The starting design was a nanobody set against a mostly helical face of a toxin from Gammaproteobacteria. Every structure and every change in binding described here was computed, not measured.

Target sequence: MLEIKIRPLARKDLVEIWRYTAKTWGQPQADLYVTNISTQVSKLADNPTMGRSVDEIFTNCRLYPCGRHILLYQVAHQSLEIVRVLHQSMDVASQPLA

Starting nanobody: QVQLQESGGGLVQPGGSLRLSCAASGSSSSVFAMGWYRQPPGKQREWVATILVYDITFYADSVKGRFAISRDNAKNTVYLQMNDLKPEDTAVYYCNAFNEFRRSWGQGTQVTVSS

Co-folded model of the target and the binder:
């Protein structure tokens, strides 16, 4: 299992997801939703090739669907790095990284 | 099932500080979210702070900037550092843990902010 690293923009993405979910459906649902995202990240750390390569858009990046969001991540020798957590309706190519 | 033991409550003067602790035990399941709620005298229990995976933290507006939640994963313990305490912070503080679909609660610890 690779070491999991969360980039600053991905951390901000998770905070925003929690806040929106808590306002819309309450804090228990927000806790559950963000926890489920972390479970999928752990699955990716076990099998990092599960996501689709998007190297043609962003060098060394992959996408993996997770609920209503997608995980944009990179695989390093010893780590899985979560670059962004984007809503499924977003245009990935137009998003800033780091 | 997760068992929770709070400690660190007490009597403190306004402007003072306290640190609450909550030790989690008795479960092989992952504990994904831990937090603090409080019940002021004669009022309903209200949310105070939450710590999630990757040490992501959230605070109620009334305590933001004064309280800090943290976790020691090696000890399965969550902390609430309470600074600049005010009389309205007087309450029974409850630790809370979420694993899977169930929330577990501690017995509560009394915090009293009075002269």
């Amino acid at each position: 299992m690779l070491e999991i690293k969360i980039r600053p923009l991905a951390r901000k993405d998770l905070v925003e997801i929690w806040r929106y979910t808590a306002k819309t459906w309450g804090q228990p649902q927000a806790d559950l939703y963000v926890t489920n995202i972390s479970t999928q990240v752990s699955k990716l750390a076990d099998n990092p090739t599960m996501g689709r390569s998007v190297d043609e858009i962003f060098t060394n990046c992959r996408l993996y669907p997770c609920g209503r969001h997608i995980l944009l991540y990179q695989v390093a020798h010893q780590s899985l790095e979560i670059v962004r957590v984007l809503h499924q309706s977003m245009d990935v190519a137009s998003q800033p990284l780091a | 099932q997760v068992q929770l033991q709070e400690s660190g409550g007490g009597l403190v003067q306004p402007g003072g500080s306290l640190r609450l602790s909550c030790a989690a035990s008795g479960s092989s399941s992952s504990v994904f979210a831990m937090g603090w709620y409080r019940q002021p005298p004669g009022k309903q229990r209200e949310w105070v702070a939450t710590i999630l995976v990757y040490d992501i933290t959230f605070y109620a507006d009334s305590v933001k900037g004064r309280f800090a939640i943290s976790r020691d994963n090696a000890k399965n313990t969550v902390y609430l550092q309470m600074n600049d305490l005010k009389p309205e912070d007087t309450a029974v503080y409850y630790c809370n843990a979420f694993n899977e679909f169930r929330r577990s609660w501690g017995q509560g610890t009394q915090v009293t902010v009075s002269s």

Residues are numbered sequentially along each chain, not by an antibody scheme. The binder's CDR2 supplied much of the interface, reaching from target Ile6 and Ser38 across Leu14 to Trp18, where the binder's framework residue Trp47 joined it. CDR1 and CDR3 met the target helix carrying Asp31, Leu32 and Thr35. Each variant was compared with the best design so far, called the baseline.

The first variant was F58V+F98Y. Binder Phe58 in CDR2 had rested on target Val15 and Trp18, and Phe98 in CDR3 on target Leu32. The pair was predicted to improve binding greatly and became the baseline. Val58 met target Trp18 and Arg19, while Tyr98 added target Asp31. Hydrogen bonds appeared from binder Tyr37 to target Gln27 and from the binder's Tyr59 backbone to Arg19. The smaller valine may have let its neighbors settle closer.

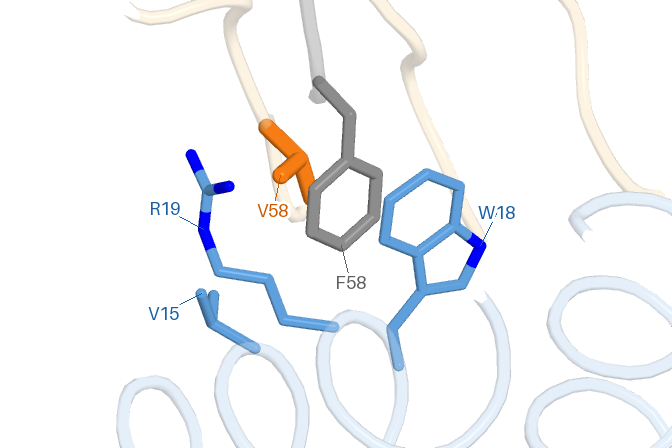
F58V with target Val15, Trp18 and Arg19, showing the old side chain in gray, the new one in orange and target residues in blue. The close-ups each come from a single predicted structure, whose polar contacts are dashed; a bond that most other predictions lack is treated as absent in the text.

L52V+V58W changed binder Leu52, which had touched target Trp18, and Val58, which had touched target Trp18 and Arg19. Predicted affinity fell far below the baseline. The complex could not be modelled reliably, so it is only a guess that tryptophan was too bulky or valine too short.

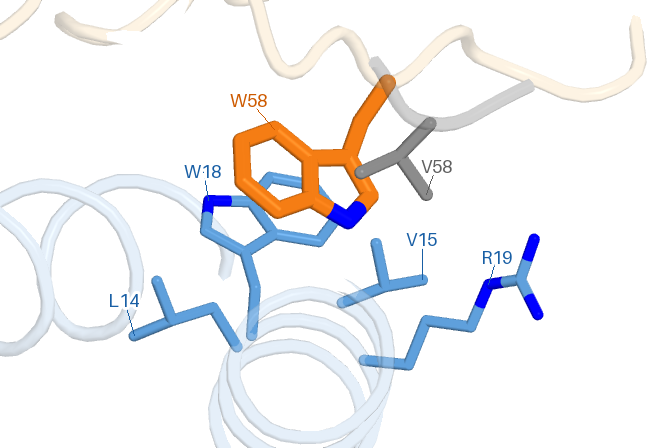
V58W with target Leu14, Val15, Trp18 and Arg19.

F32L+R103N replaced binder Phe32, which lay in CDR1 against target Thr35, and Arg103, which formed a salt bridge from CDR3 to target Asp31. This variant was expected to bind about as well as the baseline and was not kept. The leucine touched target Leu32 and Thr35 and made a backbone hydrogen bond to the latter, while Asn103 only grazed target Pro28. The gains in CDR1 may have offset the lost salt bridge.

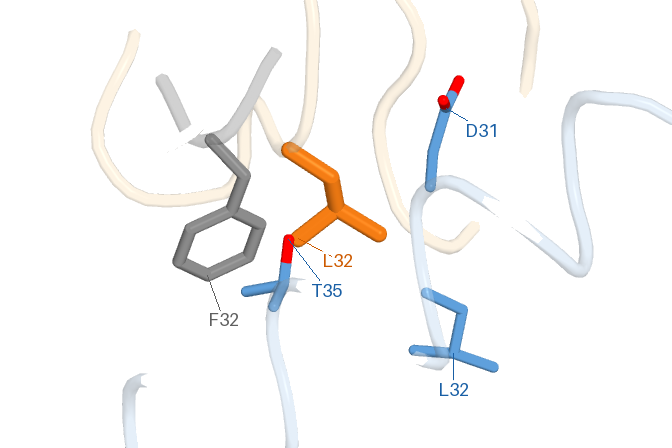
Binder F32L with target Asp31, Leu32 and Thr35.

Consider next F32L+Y98F, at binder positions that had contacted target Thr35 and target Asp31 and Leu32, respectively. Predicted binding was essentially unchanged, and the baseline stayed. Both new side chains kept those partners. The hydroxyl of Tyr98 thus seemed dispensable, hinting that F58V had mattered more in the first variant, though it was never tested alone.

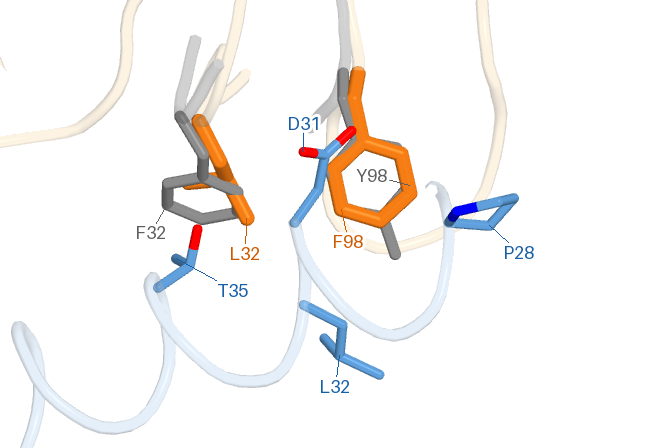
Y98F and F32L with target Pro28, Asp31, Leu32 and Thr35.

F32G+I56E removed the binder's ring beside target Thr35 and put a charge in place of Ile56, which had leaned on target Arg11 and Leu14. Computed affinity dropped sharply. Gly32 hardly reached Thr35, and Glu56 formed a salt bridge with Arg11 but traded Leu14 for target Val15. The hydrogen bonds from binder Tyr37 and Tyr59 also disappeared. An ion pair probably could not repay the lost packing and the cost of stripping water from a carboxylate.

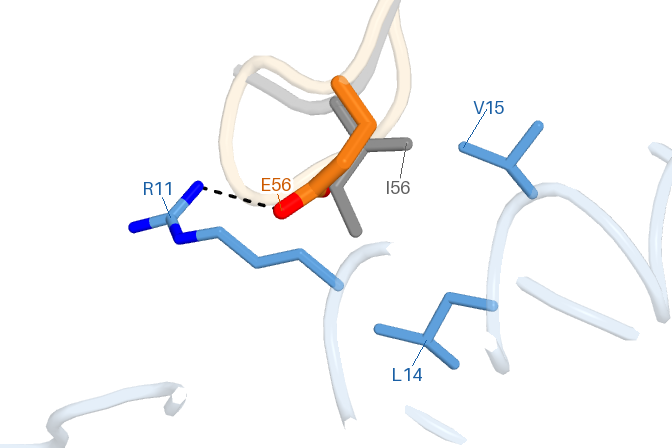
I56E with target Arg11, Leu14 and Val15.

L52Y+D55P altered CDR2, where binder Leu52 had sat on target Trp18 and Asp55 had only brushed target Arg11. The variant was predicted to bind far less avidly than the baseline. No trustworthy arrangement of the chains emerged to explain this, although proline restricts the backbone and might have distorted the loop.

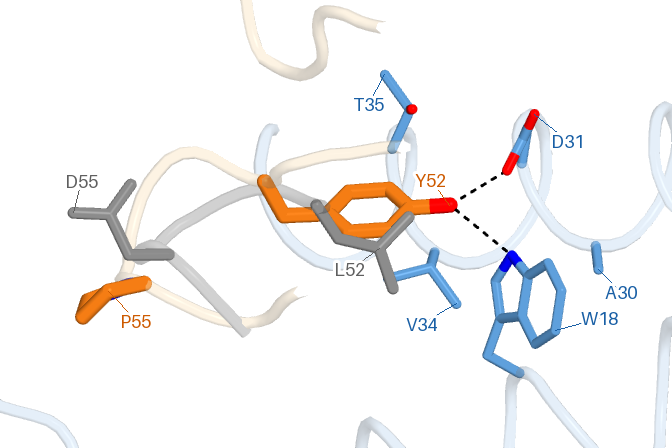
L52Y and D55P with target Trp18, Ala30, Asp31, Val34 and Thr35.

Then came Y54L+V58L. Binder Tyr54 had spanned target Ile4, Ile6, Leu14 and Ser38, with a backbone hydrogen bond to Arg11, while Val58 lay against target Trp18 and Arg19. Together the substitutions worsened modelled binding greatly. Leu54 gained target Val41 but lost Ile6, Leu14 and the hydrogen bond, and Leu58 exchanged Arg19 for target Val15. Position 54 may need a broad ring, position 58 a compact side chain, or both.

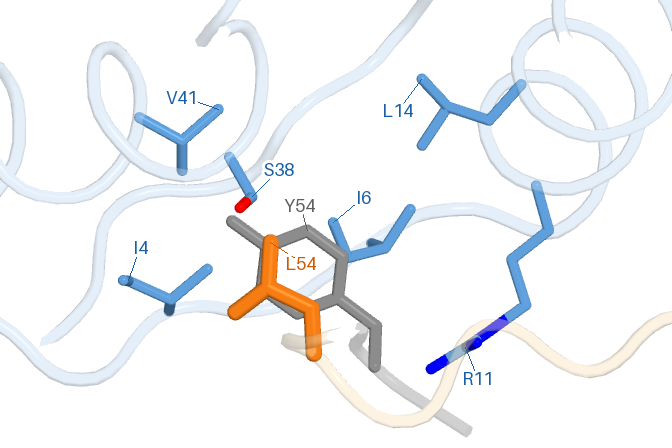
Y54L with target Ile4, Ile6, Arg11, Leu14, Ser38 and Val41.

A33V+Y98F involved binder Ala33 in CDR1, which had touched target Asp31, and Tyr98, which had touched target Asp31 and Leu32. Predicted affinity rose, and both substitutions were carried forward. The contact partners stayed the same, so they offer no direct explanation. Valine may have filled the space beside the helix more snugly than alanine.

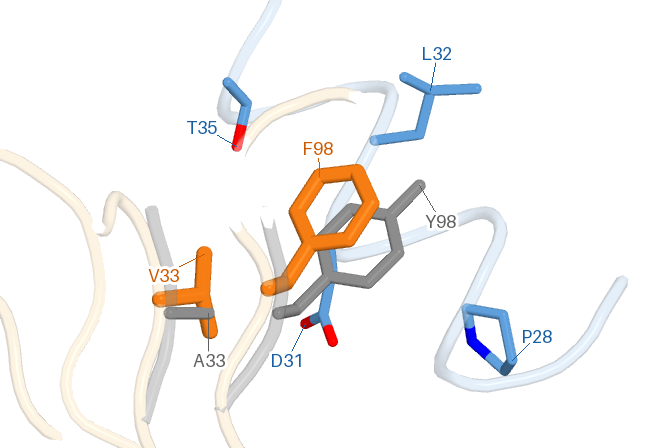
Y98F and A33V with target Pro28, Asp31, Leu32 and Thr35.

F32K+Y54W revisited binder Phe32, on target Thr35, and Tyr54, on target Ile4, Ile6, Leu14 and Ser38. This variant was expected to bind more avidly than the baseline and replaced it. Lys32 still lay against Thr35. Trp54 kept all of tyrosine's contacts, including the backbone hydrogen bond to target Arg11, and added target Val41. The larger ring plausibly covered more of this largely hydrophobic patch, where a strand meets the helices.

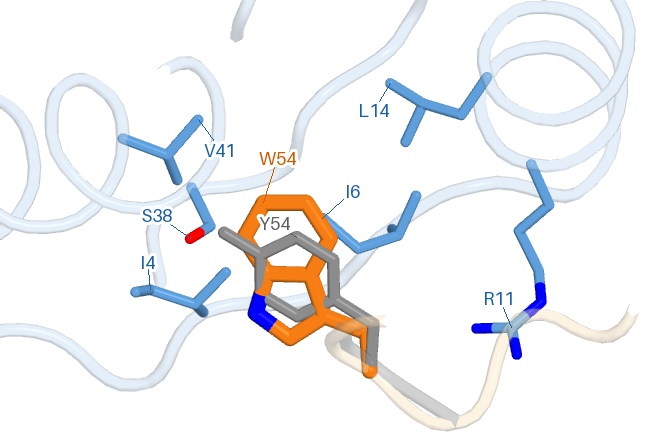
Y54W with target Ile4, Ile6, Arg11, Leu14, Ser38 and Val41.

Consider I56S+Y59L. Binder Ile56 had packed against target Arg11 and Leu14, and the backbone of Tyr59 had bonded to target Arg19. The pair was predicted to weaken binding. Ser56 swapped that packing for a hydrogen bond to the Arg11 backbone, and Leu59 scarcely met Arg19. Binder Trp54 also moved from target Ile4 and Ser38 toward Ile37 and Val85, suggesting that the loop had lost some support.

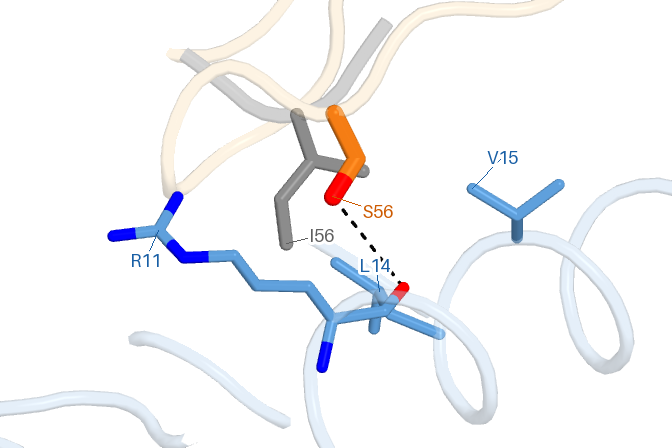
I56S with target Arg11, Leu14 and Val15.

V58F+F98W enlarged binder Val58, by then touching target Val15, Trp18 and Arg19, and Phe98, touching target Asp31 and Leu32. Computed affinity fell steeply. Phe58 kept the same partners, and Trp98 even added target Pro28, Thr35 and a hydrogen bond to Asp31. However, binder Tyr37 lost target Gln27, and binder Leu52 lost Trp18. The extra bulk may have propped part of the interface open.

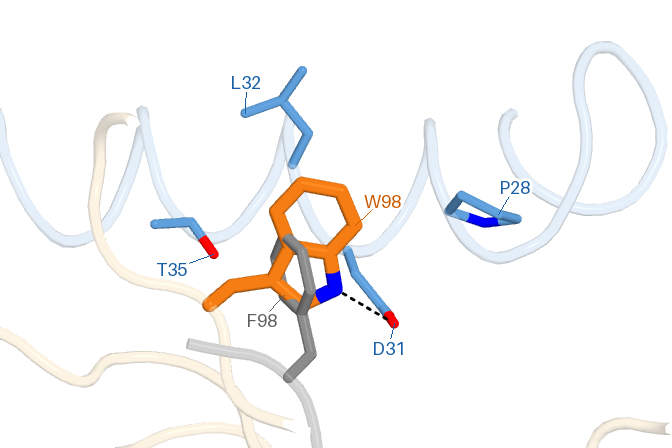
F98W with target Pro28, Asp31, Leu32 and Thr35.

W54N+I56V shrank binder Trp54, which had covered target Ile4, Ile6, Leu14, Ser38 and Val41, and Ile56, which had met target Arg11 and Leu14. The variant was expected to bind much less avidly than the baseline. Asn54 retained only Ile6 and the backbone bond to Arg11, and Val56 only Arg11. Uncovering so much nonpolar surface was the likely cost.

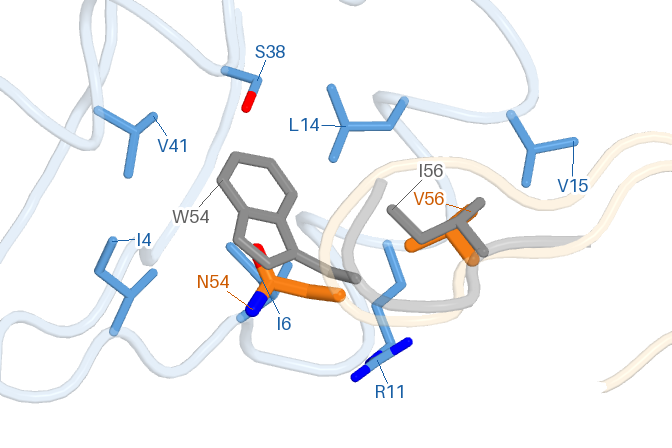
W54N and I56V with target Ile4, Ile6, Arg11, Leu14, Val15, Ser38 and Val41.

L52F+Y59L changed binder Leu52, beside target Trp18, and Tyr59, bonded through its backbone to target Arg19. It left predicted binding about where it was and was not adopted. Phe52 added target Leu14 and Val34, while Leu59 preserved the backbone bond. Binder Glu100 gained a hydrogen bond to target Thr39 as binder Tyr37 lost its hold on target Gln27, so gains and losses may have cancelled.

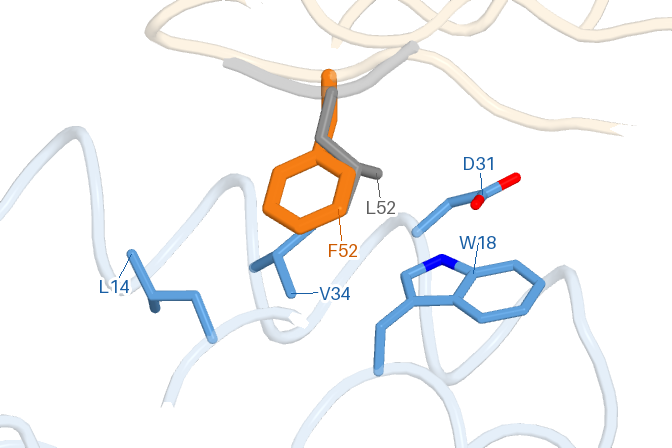
L52F with target Leu14, Trp18, Asp31 and Val34.

In T50I+T57E, the replaced binder residues were Thr50, which had rested on target Trp18, and Thr57, which had just skimmed target Val15. Modelled affinity rose, making this the baseline. Ile50 stayed on Trp18, and Glu57 remained at the margin. Here too the Glu100 hydrogen bond appeared in the binder and the Tyr37 one vanished. Nonpolar isoleucine probably suited the target's indole ring better than threonine, though a contribution from Glu57 cannot be excluded.

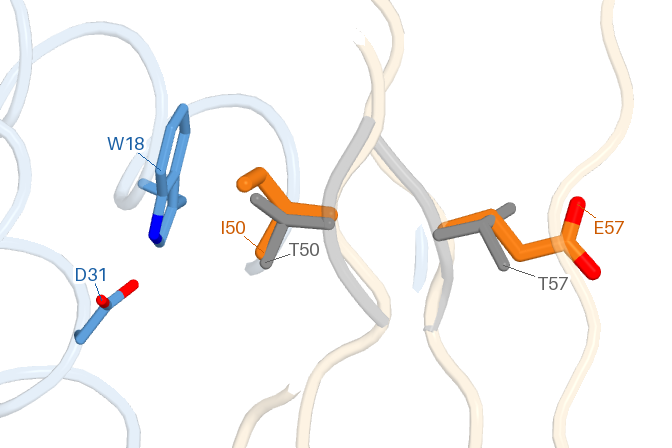
T50I and T57E with target Trp18 and Asp31.

V53Y+I56W put large rings in place of binder Val53, which had touched target Ser38, and Ile56, which had touched target Arg11 and Leu14. This variant was predicted to bind far less avidly than the baseline. Its placement was too uncertain to read contacts from, but crowding around binder Trp54 is a reasonable suspicion.

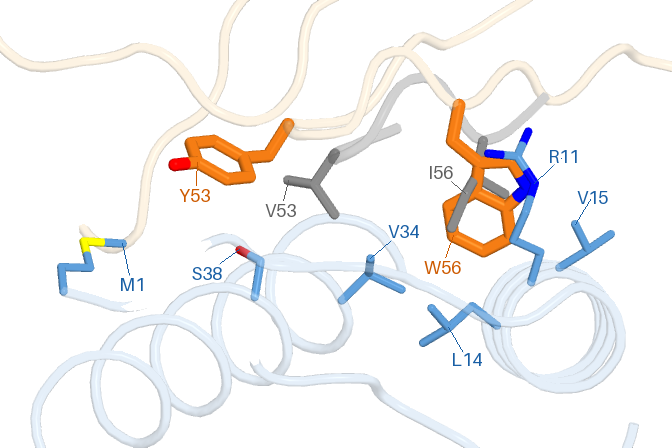
I56W and V53Y with target Met1, Arg11, Leu14, Val15, Val34 and Ser38.

Consider W54F+R103L. Binder Trp54 had covered the target patch around Ile6 and Leu14, while Arg103 had touched target Pro28 and paired with Asp31. The substitutions worsened predicted binding. Phe54 lost Leu14, Leu103 kept Pro28 without the salt bridge, and binder Glu100 left target Thr35 and Thr39. Either the smaller ring or the missing charge could have been responsible, although losing Arg103 had been tolerated alongside F32L.

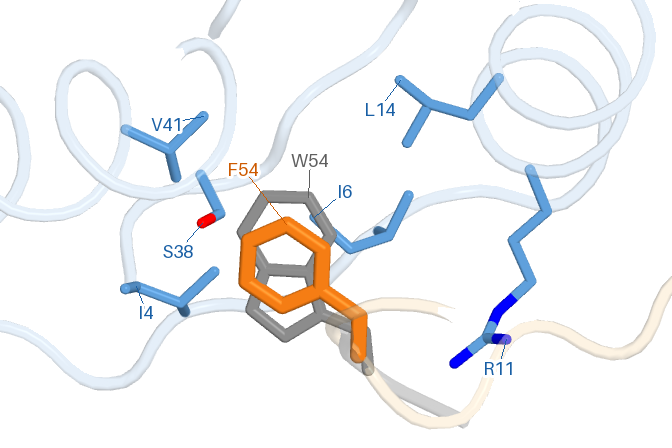
W54F with target Ile4, Ile6, Arg11, Leu14, Ser38 and Val41.

The best design overall carried F32K+A33V+T50I+Y54W+T57E+F58V, with position 98 back at phenylalanine. It was predicted to bind far better than the start, and its interface was modelled with confidence.

Final nanobody: QVQLQESGGGLVQPGGSLRLSCAASGSSSSVKVMGWYRQPPGKQREWVAIILVWDIEVYADSVKGRFAISRDNAKNTVYLQMNDLKPEDTAVYYCNAFNEFRRSWGQGTQVTVSS

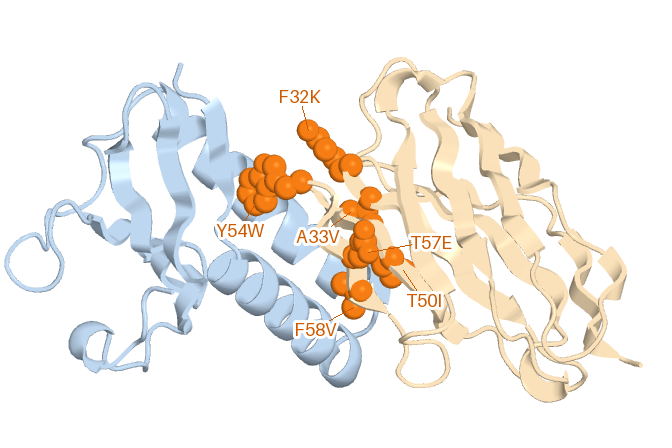
The whole final complex, with the target pale blue, the binder pale orange and side chains that differ from the start as orange spheres.

Because substitutions came in pairs, the preferences of single positions remain inferences. Above all, the predictions favor a closely fitted, hydrophobic CDR2. That means a large aromatic, preferably tryptophan, at binder position 54 over target Ile4, Ile6, Leu14 and Val41, and isoleucine at 56 against target Arg11 and Leu14. Around target Trp18 they favor binder Ile50, leucine or phenylalanine at 52, and a compact valine at 58.

Along the target's Asp31 helix, the favored binder residues are Val33 and Phe98, with Arg103 supplying a salt bridge, while position 32 accepts phenylalanine, leucine or lysine. The predictions argue against shrinking binder position 54, making 56 polar, enlarging 58, or adding proline or further bulky rings beside 54. They also suggest that a new hydrogen bond or salt bridge is a poor trade on this target when it costs hydrophobic packing.